# Designing a nanobody against an anti-sigma factor antagonist

The target is an anti-sigma factor antagonist from Deferribacterales, possibly a single domain of it.

Target sequence: MMKIHTEDYGQFKVLKVAGKVDILTSSEIRAKLADVARARISVLVVDLDKVVYMDSSGLATFLEGLKSMKEYGGVLRLVNVPERIDKVLKLMKLDQVFEVYDSVDEASRGK

Starting nanobody, numbered sequentially: DVQLQASGGGSVQAGGSLRLSCVASQNILEDAVMGWYRQVPGSQRERVALIFLDVPLYAGSVEGRFTISRDNAKNSIYLQMNNLKPEDSAVYYCRAVLGGDYWGQGTQVTVSS

Structure prediction before any mutation:
């Protein structure tokens, strides 16, 4: 079962995702990302610490969110990427597309 | 082993359009991260556009002017380049990533003012 929790810090927003991210669960994430883009949030930090599985449909969903935010100058950054998911990012060279940080604080600043 | 063949480059005046094509030797494009990169002499290659599961992403310098697309039946991706500027002059390379990292040989685009 996948769970999503959103935290609002004014200058940035954090989306915490737990569980499996796949074709069955990506629609809920897509809806949350659409809300972020509609609100024109400047910085979205996606915390993947509790994600146990993510397939290509999940990665594409986050890529879609990144694209949507770029349209108004916003950024989407990943934090706490589990080792298994980090390996998939590198295998697909999407680690060259997504900004990945070690903490929410670093991701909020781009450092 | 995947081979990529890029074509469609040429010379145009500023404001013109070109369409680049990249054909893969095998049917791998549906799941691959496909992209277009460009390089001017003395510089590193820069990403111009990519497409993954029908989600396109563009460099800011080409947003709104360039469109990446793919046709899986023809094992091809395309880059439609509109409103070309002299700054777009470069060798354009296509790239495919699926297990391996594959590059085409490049096609020259020259935009004169």
């Amino acid at each position: 079962m996948m769970k999503i929790h959103t935290e609002d810090y004014g200058q940035f927003k954090v989306l915490k995702v737990a569980g499996k991210v796949d074709i069955l669960t990506s629609s809920e994430i897509r809806a949350k990302l659409a809300d972020v883009a509609r609100a024109r949030i400047s910085v979205l930090v996606v915390d993947l610490d509790k994600v146990v599985y993510m397939d290509s449909s999940g990665l594409a969903t986050f890529l879609e969110g990144l694209k949507s935010m770029k349209e108004y100058g916003g950024v989407l950054r990943l934090v706490n990427v589990p080792e298994r998911i980090d390996k998939v990012l590198k295998l697909m060279k999407l680690d060259q597309v997504f900004e990945v940080y070690d903490s929410v604080d670093e991701a909020s600043r781009g450092k | 082993d995947v081979q990529l063949q890029a074509s469609g480059g040429g010379s145009v005046q500023a404001g013109g359009s070109l369409r680049l094509s990249c054909v893969a030797s095998q049917n791998i494009l549906e799941d691959a991260v496909m992209g277009w990169y460009r390089q001017v002499p003395g510089s590193q290659r820069e990403r111009v556009a990519l497409i993954f599961l029908d989600v396109p992403l563009y460099a800011g310098s080409v947003e709104g002017r360039f469109t990446i697309s793919r046709d899986n039946a023809k094992n091809s991706i395309y880059l439609q380049m509109n409103n070309l500027k002299p700054e777009d002059s470069a060798v354009y390379y296509c790239r495919a990533v699926l297990g391996g990292d594959y590059w085409g040989q490049g096609t020259q685009v020259t935009v004169s003012s």

Every structure and every effect on binding here is a computational judgment of a modelled interface, not a measurement.

## Contacts from CDR2 and CDR3

The first mutant combines P56Y and D101Y, and probably binds much less tightly than the starting design. Originally, the binder's Pro56 in CDR2 rests against target Lys67, and its Asp101 in CDR3 grazes target Lys93. With two bulky tyrosines, the mutant has no reliable docked position. Either substitution could be responsible, and the starting design remains the incumbent.

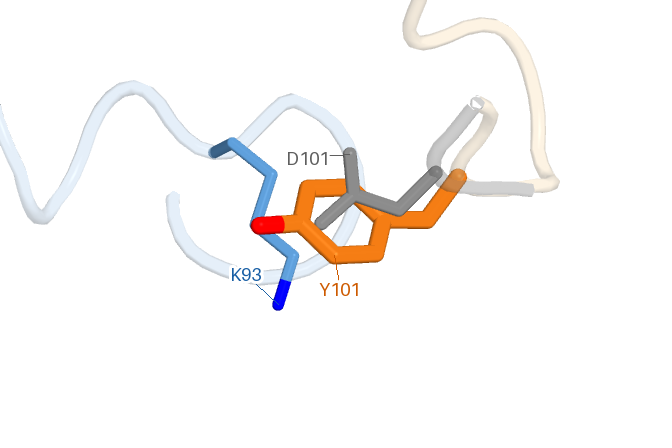
D101Y beside target Lys93, with the old side chain in gray, the new one in orange and target residues in blue. In every panel, a dashed line is a polar contact in that particular model; the text goes by what most predictions agree on, which may be fewer bonds.

When R95Y is compared with the incumbent, the predicted advantage lies heavily with the incumbent. The binder's Arg95, in CDR3, only brushes target Lys93 and Gln96, yet tyrosine here leaves the docking uncertain. Such light contacts explain little, though a rigid ring may be a poor replacement for a flexible, charged chain.

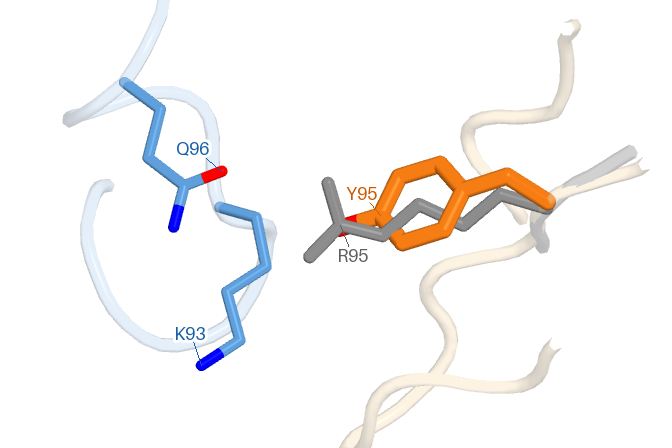
R95Y near target Lys93 and Gln96, with the mutant overlaid on the earlier pose.

Between the incumbent and the V97L mutant, the incumbent is expected to be much the better binder. The binder's Val97, in CDR3, sits against target Met92 and Lys93, whereas the leucine mutant finds no dependable placement. Both residues are hydrophobic, so valine's shorter, β-branched shape is probably what suits the site.

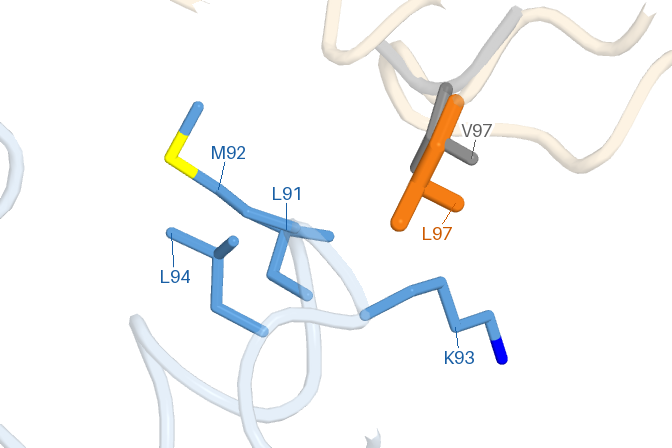
V97L overlaid on the earlier pose, with target Leu91, Met92, Lys93 and Leu94.

Together, V55L and R95G probably weaken binding greatly. The binder's Val55, in CDR2, lies against Leu63 and Glu64 on a target helix. Leucine adds bulk there, while glycine removes the binder's Arg95 side chain altogether. The complex can no longer be modelled with confidence, and the two effects cannot be separated.

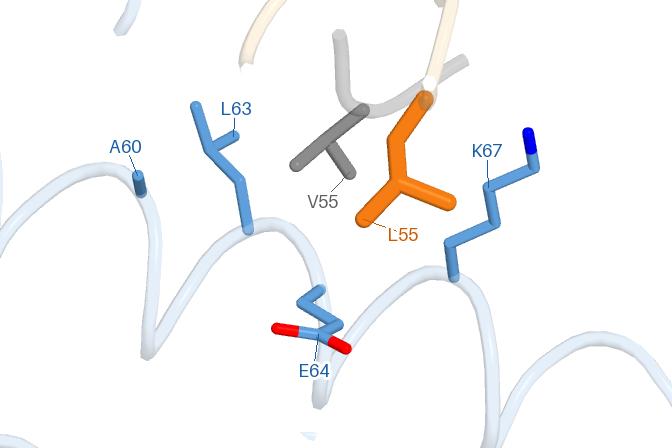
V55L among target Ala60, Leu63, Glu64 and Lys67.

## CDR2 along the target helix

For F52H against the incumbent, the prediction strongly favors the incumbent. The binder's Phe52 spans target Ser56, Ala60 and Leu63 on one side and Met92 and Leu94 on the other. Histidine keeps a flat ring but gives no trustworthy complex. Its smaller, more polar ring probably covers this largely hydrophobic patch poorly.

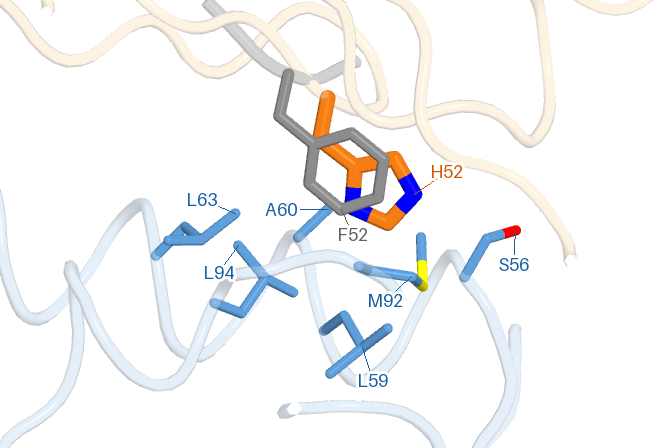
F52H with target Ser56, Leu59, Ala60, Leu63, Met92 and Leu94.

Of the Y58D mutant and the incumbent, the better predicted binder by far is the incumbent. The binder's Tyr58 makes a backbone hydrogen bond to target Lys70, and with aspartate the docking becomes uncertain. A backbone bond could in principle survive the substitution, so the contact alone does not explain this. The ring may help support CDR2.

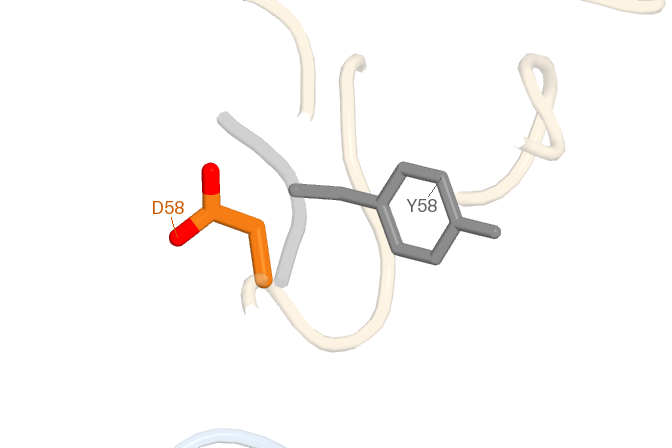
Y58D overlaid on the earlier pose, with no target residue close enough to draw.

F52S probably leaves the binder holding the target far more loosely. Serine removes the ring that covers target Leu63, Met92 and Leu94, and no convincing binding position emerges. As with histidine, the likely cause is lost nonpolar surface.

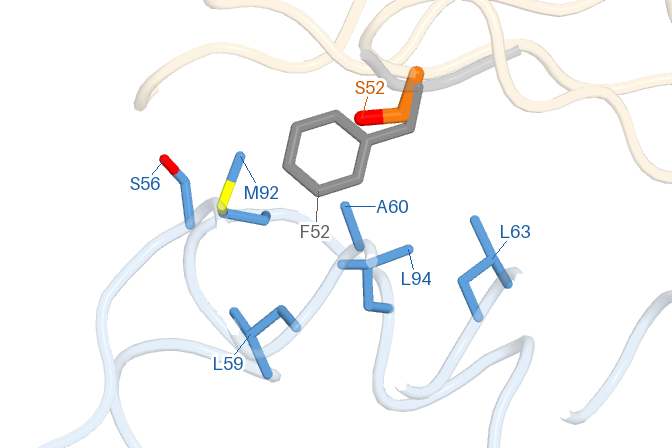
F52S overlaid on the earlier pose, with target Ser56, Leu59, Ala60, Leu63, Met92 and Leu94.

With L57I and R95F set against the incumbent, the computed advantage goes to the incumbent by a wide margin. The binder's Leu57 nestles against target Leu63, Leu66 and Lys67, and the mutant has no settled placement. Isoleucine branches closer to the backbone and may fit differently. However, an aromatic residue at binder position 95 was already costly alone, so isoleucine cannot be singled out.

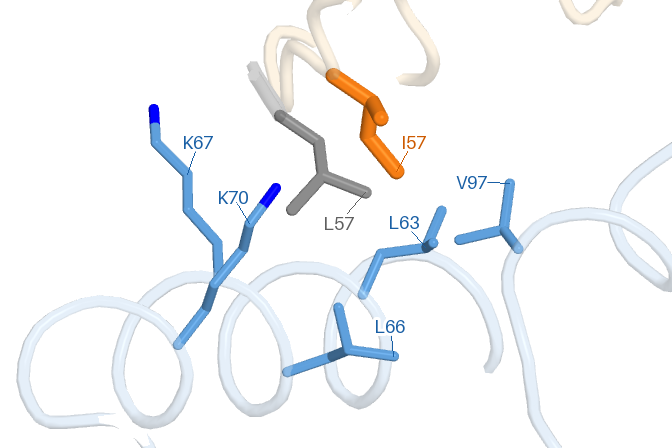
L57I with target Leu63, Leu66, Lys67, Lys70 and Val97.

Between the incumbent and a mutant carrying P56S and L57V, the incumbent is expected to bind far better. Both binder positions contact target Lys67 before the change, and afterwards the docking is unreliable. Valine may be too short to reach target Leu63 and Leu66, but the serine could also contribute. The starting design is still the incumbent.

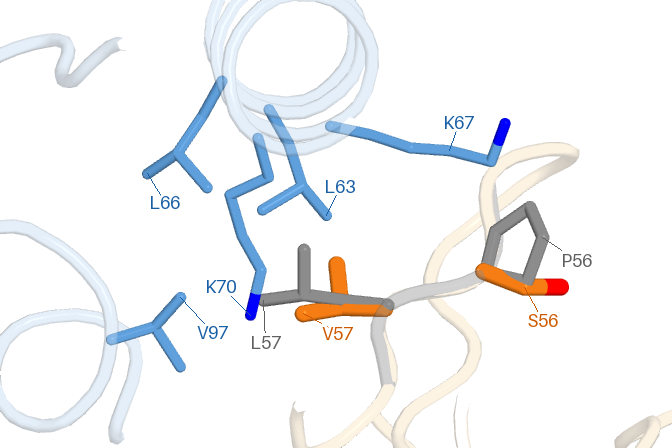
P56S and L57V overlaid on the earlier pose, with target Leu63, Leu66, Lys67, Lys70 and Val97.

## The hydrophobic patch and its surroundings

G100N probably makes the binder hold the target more tightly. Neither glycine nor asparagine at this CDR3 position makes a lasting contact with the target, so the contacts do not explain the gain. Asparagine may restrict the loop's flexibility. This mutant becomes the incumbent.

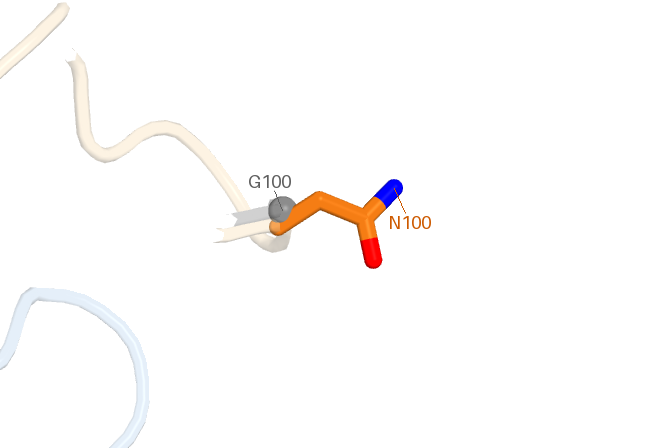
G100N, with no target residue close enough to draw.

In the comparison of F52Q with the incumbent, the prediction is firmly on the incumbent's side, by a large margin. Glutamine is longer than serine, but it offers a polar amide to the patch around target Leu63, Met92 and Leu94, and the model cannot place the mutant reliably. Length alone does not appear to replace the binder's phenyl ring.

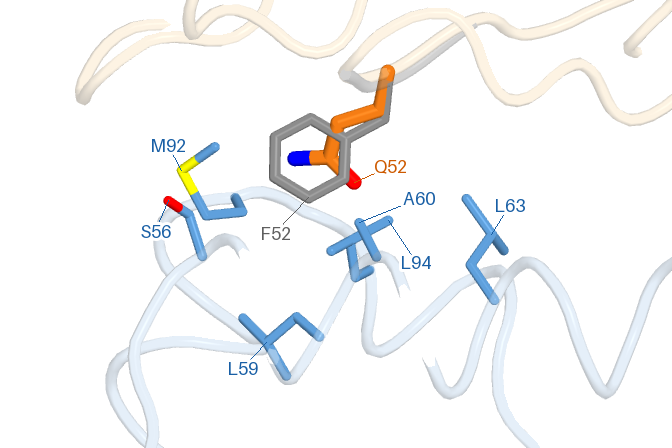
F52Q overlaid on the earlier pose, with target Ser56, Leu59, Ala60, Leu63, Met92 and Leu94.

Of the incumbent and the D54Y mutant, the better predicted binder is the mutant. The binder's Asp54, in CDR2, has no persistent target contact. Tyrosine lies against target Ala60 and Glu64 and forms hydrogen bonds to target Arg30 and Glu64. It probably suits this rim because its ring covers the helix while its hydroxyl can both donate and accept hydrogen bonds. Removing a negative charge near target Glu64 may also help.

The neighbors adjust as well. Binder Val55 gains contact with target Ala60, binder Leu57 meets target Leu63 as it did at the start, and binder Leu98 replaces Phe52 against target Met92. D54Y joins G100N in the incumbent.

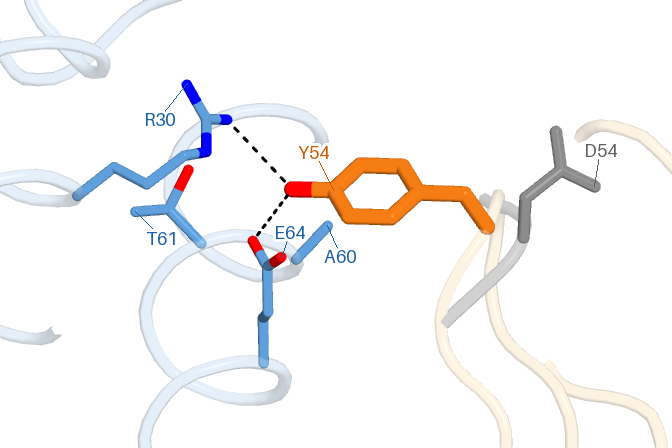
D54Y with target Arg30, Ala60, Thr61 and Glu64.

L29S probably tightens binding. This CDR1 position makes no consistent target contact as either leucine or serine. Elsewhere, the binder's Phe52 regains target Met92 and its Leu98 lets go of it. The benefit seems indirect, perhaps a small shift in how the loops sit. L29S is carried forward.

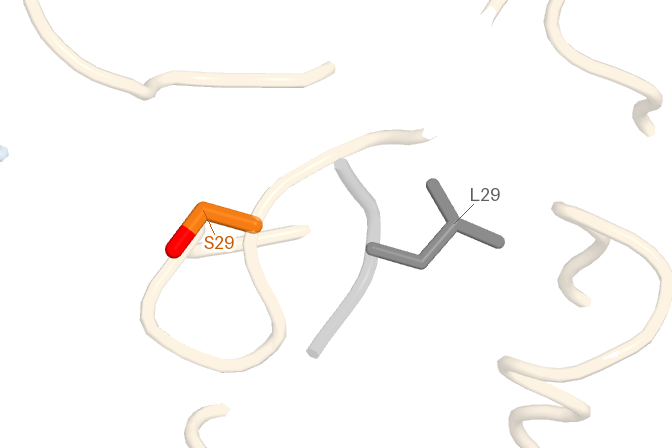
L29S with the previous binder overlaid on the new pose and no target residue close enough to draw.

For M34L with P56A against the incumbent, the computed advantage goes to the mutant. Binder position 34, in CDR1, has no stable target contact before or after. At position 56, proline's side-chain contact with target Lys67 gives way to a backbone hydrogen bond from the binder to that residue. The binder's Arg95 and Asp101 also settle against target Lys93. Replacing proline may let the CDR2 backbone adjust, but neither substitution is tested alone, so the credit is shared. Both enter the incumbent.

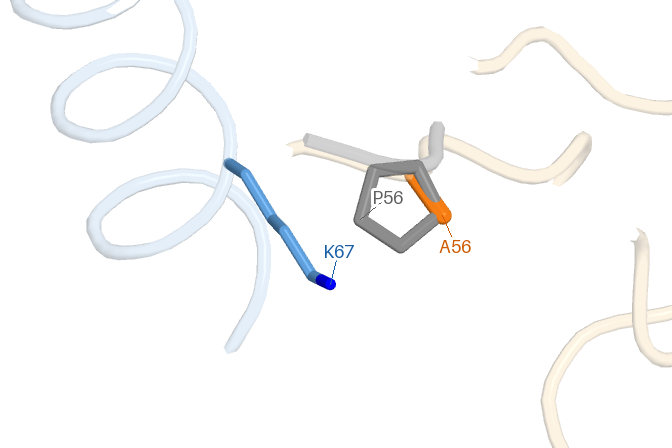
P56A beside target Lys67.

## The surface around target Met92

Between the F52N mutant and the incumbent, the incumbent is predicted to bind much better. The binder's Phe52 now contacts target Leu59 as well as Ser56, Ala60, Leu63, Met92 and Leu94. With asparagine, the docking is again uncertain. Histidine, serine, glutamine and asparagine all point to a site that prefers a large nonpolar side chain.

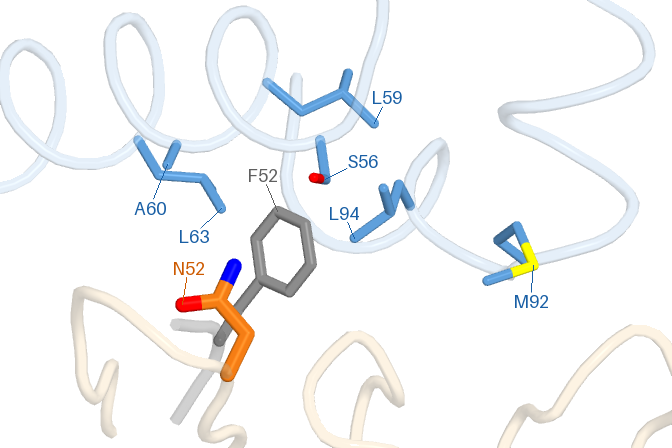
F52N with target Ser56, Leu59, Ala60, Leu63, Met92 and Leu94.

R95K with V97L probably loosens binding considerably. In the incumbent, binder Arg95 lies against target Lys93 and hydrogen bonds to target Gln96. Lysine keeps the charge but holds neither contact, perhaps because it lacks arginine's reach and broad hydrogen-bonding group. Binder Leu97 retains target Lys93 but misses Met92, and binder Leu57 loses target Leu66. The binder's Asp101 trades its packing against target Lys93 for a salt bridge, which does not make up the difference. V97L was costly alone, so lysine's share is unknown, and the incumbent stays.

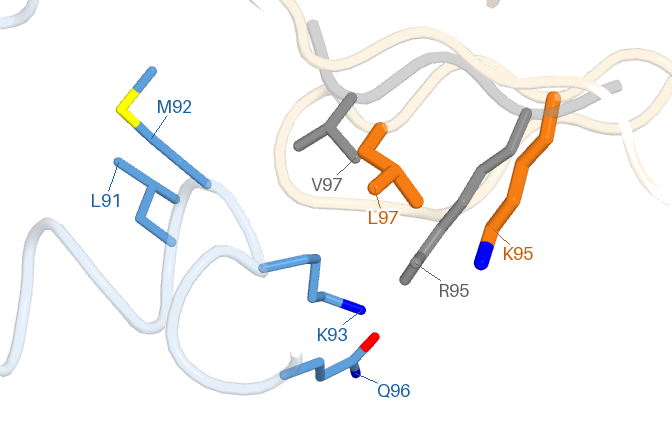
R95K and V97L with target Leu91, Met92, Lys93 and Gln96.

When V33I is weighed against the incumbent, the predicted advantage is the incumbent's. Valine and isoleucine at this CDR1 position both contact target Met92 and Leu94, but in the mutant the binder's Phe52 loses target Leu94. The extra carbon may crowd the neighboring ring, so V33I is not kept.

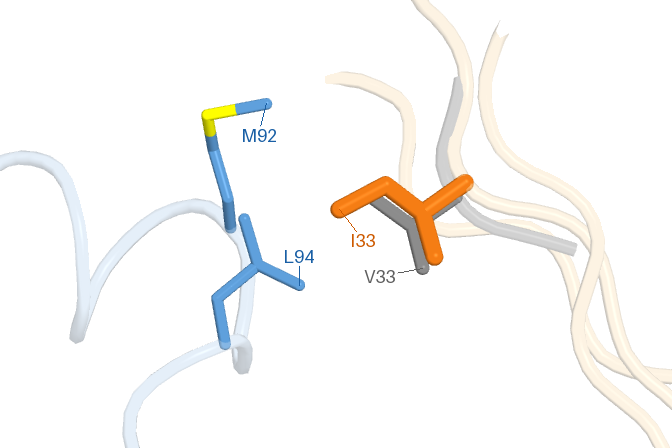
V33I beside target Met92 and Leu94.

## The whole interface

The best design carries L29S, M34L, D54Y, P56A and G100N. It is predicted to bind far better than the starting design, and its interface is modelled with confidence.

Final sequence: DVQLQASGGGSVQAGGSLRLSCVASQNISEDAVLGWYRQVPGSQRERVALIFLYVALYAGSVEGRFTISRDNAKNSIYLQMNNLKPEDSAVYYCRAVLGNDYWGQGTQVTVSS

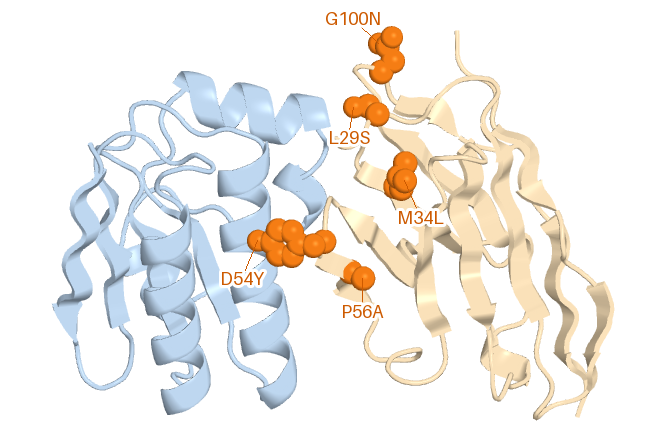
The final complex, with the target in pale blue, the binder in pale orange and the side chains that differ from the start as orange spheres.

The predictions favor a binder that covers the target's hydrophobic patch at Leu59, Ala60, Leu63, Met92 and Leu94. Binder position 52 calls for a large nonpolar ring such as phenylalanine, with compact valines at 33 and 97 against target Met92. Binder Leu53, Val55 and Leu57 extend the nonpolar contact along the target helix, although none is varied alone.

At the rim, the predictions favor tyrosine at binder position 54, reaching target Arg30 and Glu64. Binder Ala56 and Tyr58 supply backbone hydrogen bonds to target Lys67 and Lys70. On the other side, binder Arg95 and Asp101 meet target Lys93, while Arg95 hydrogen bonds to target Gln96 and framework Arg47 to that residue's backbone.

The changes to avoid in the binder, by these predictions, are smaller polar residues at 52, longer side chains at 33 or 97, aspartate at 58 and, on less clear-cut evidence, replacing Arg95. The modelled gains come from leaving the hydrophobic center intact and adjusting its rim and the surrounding loops.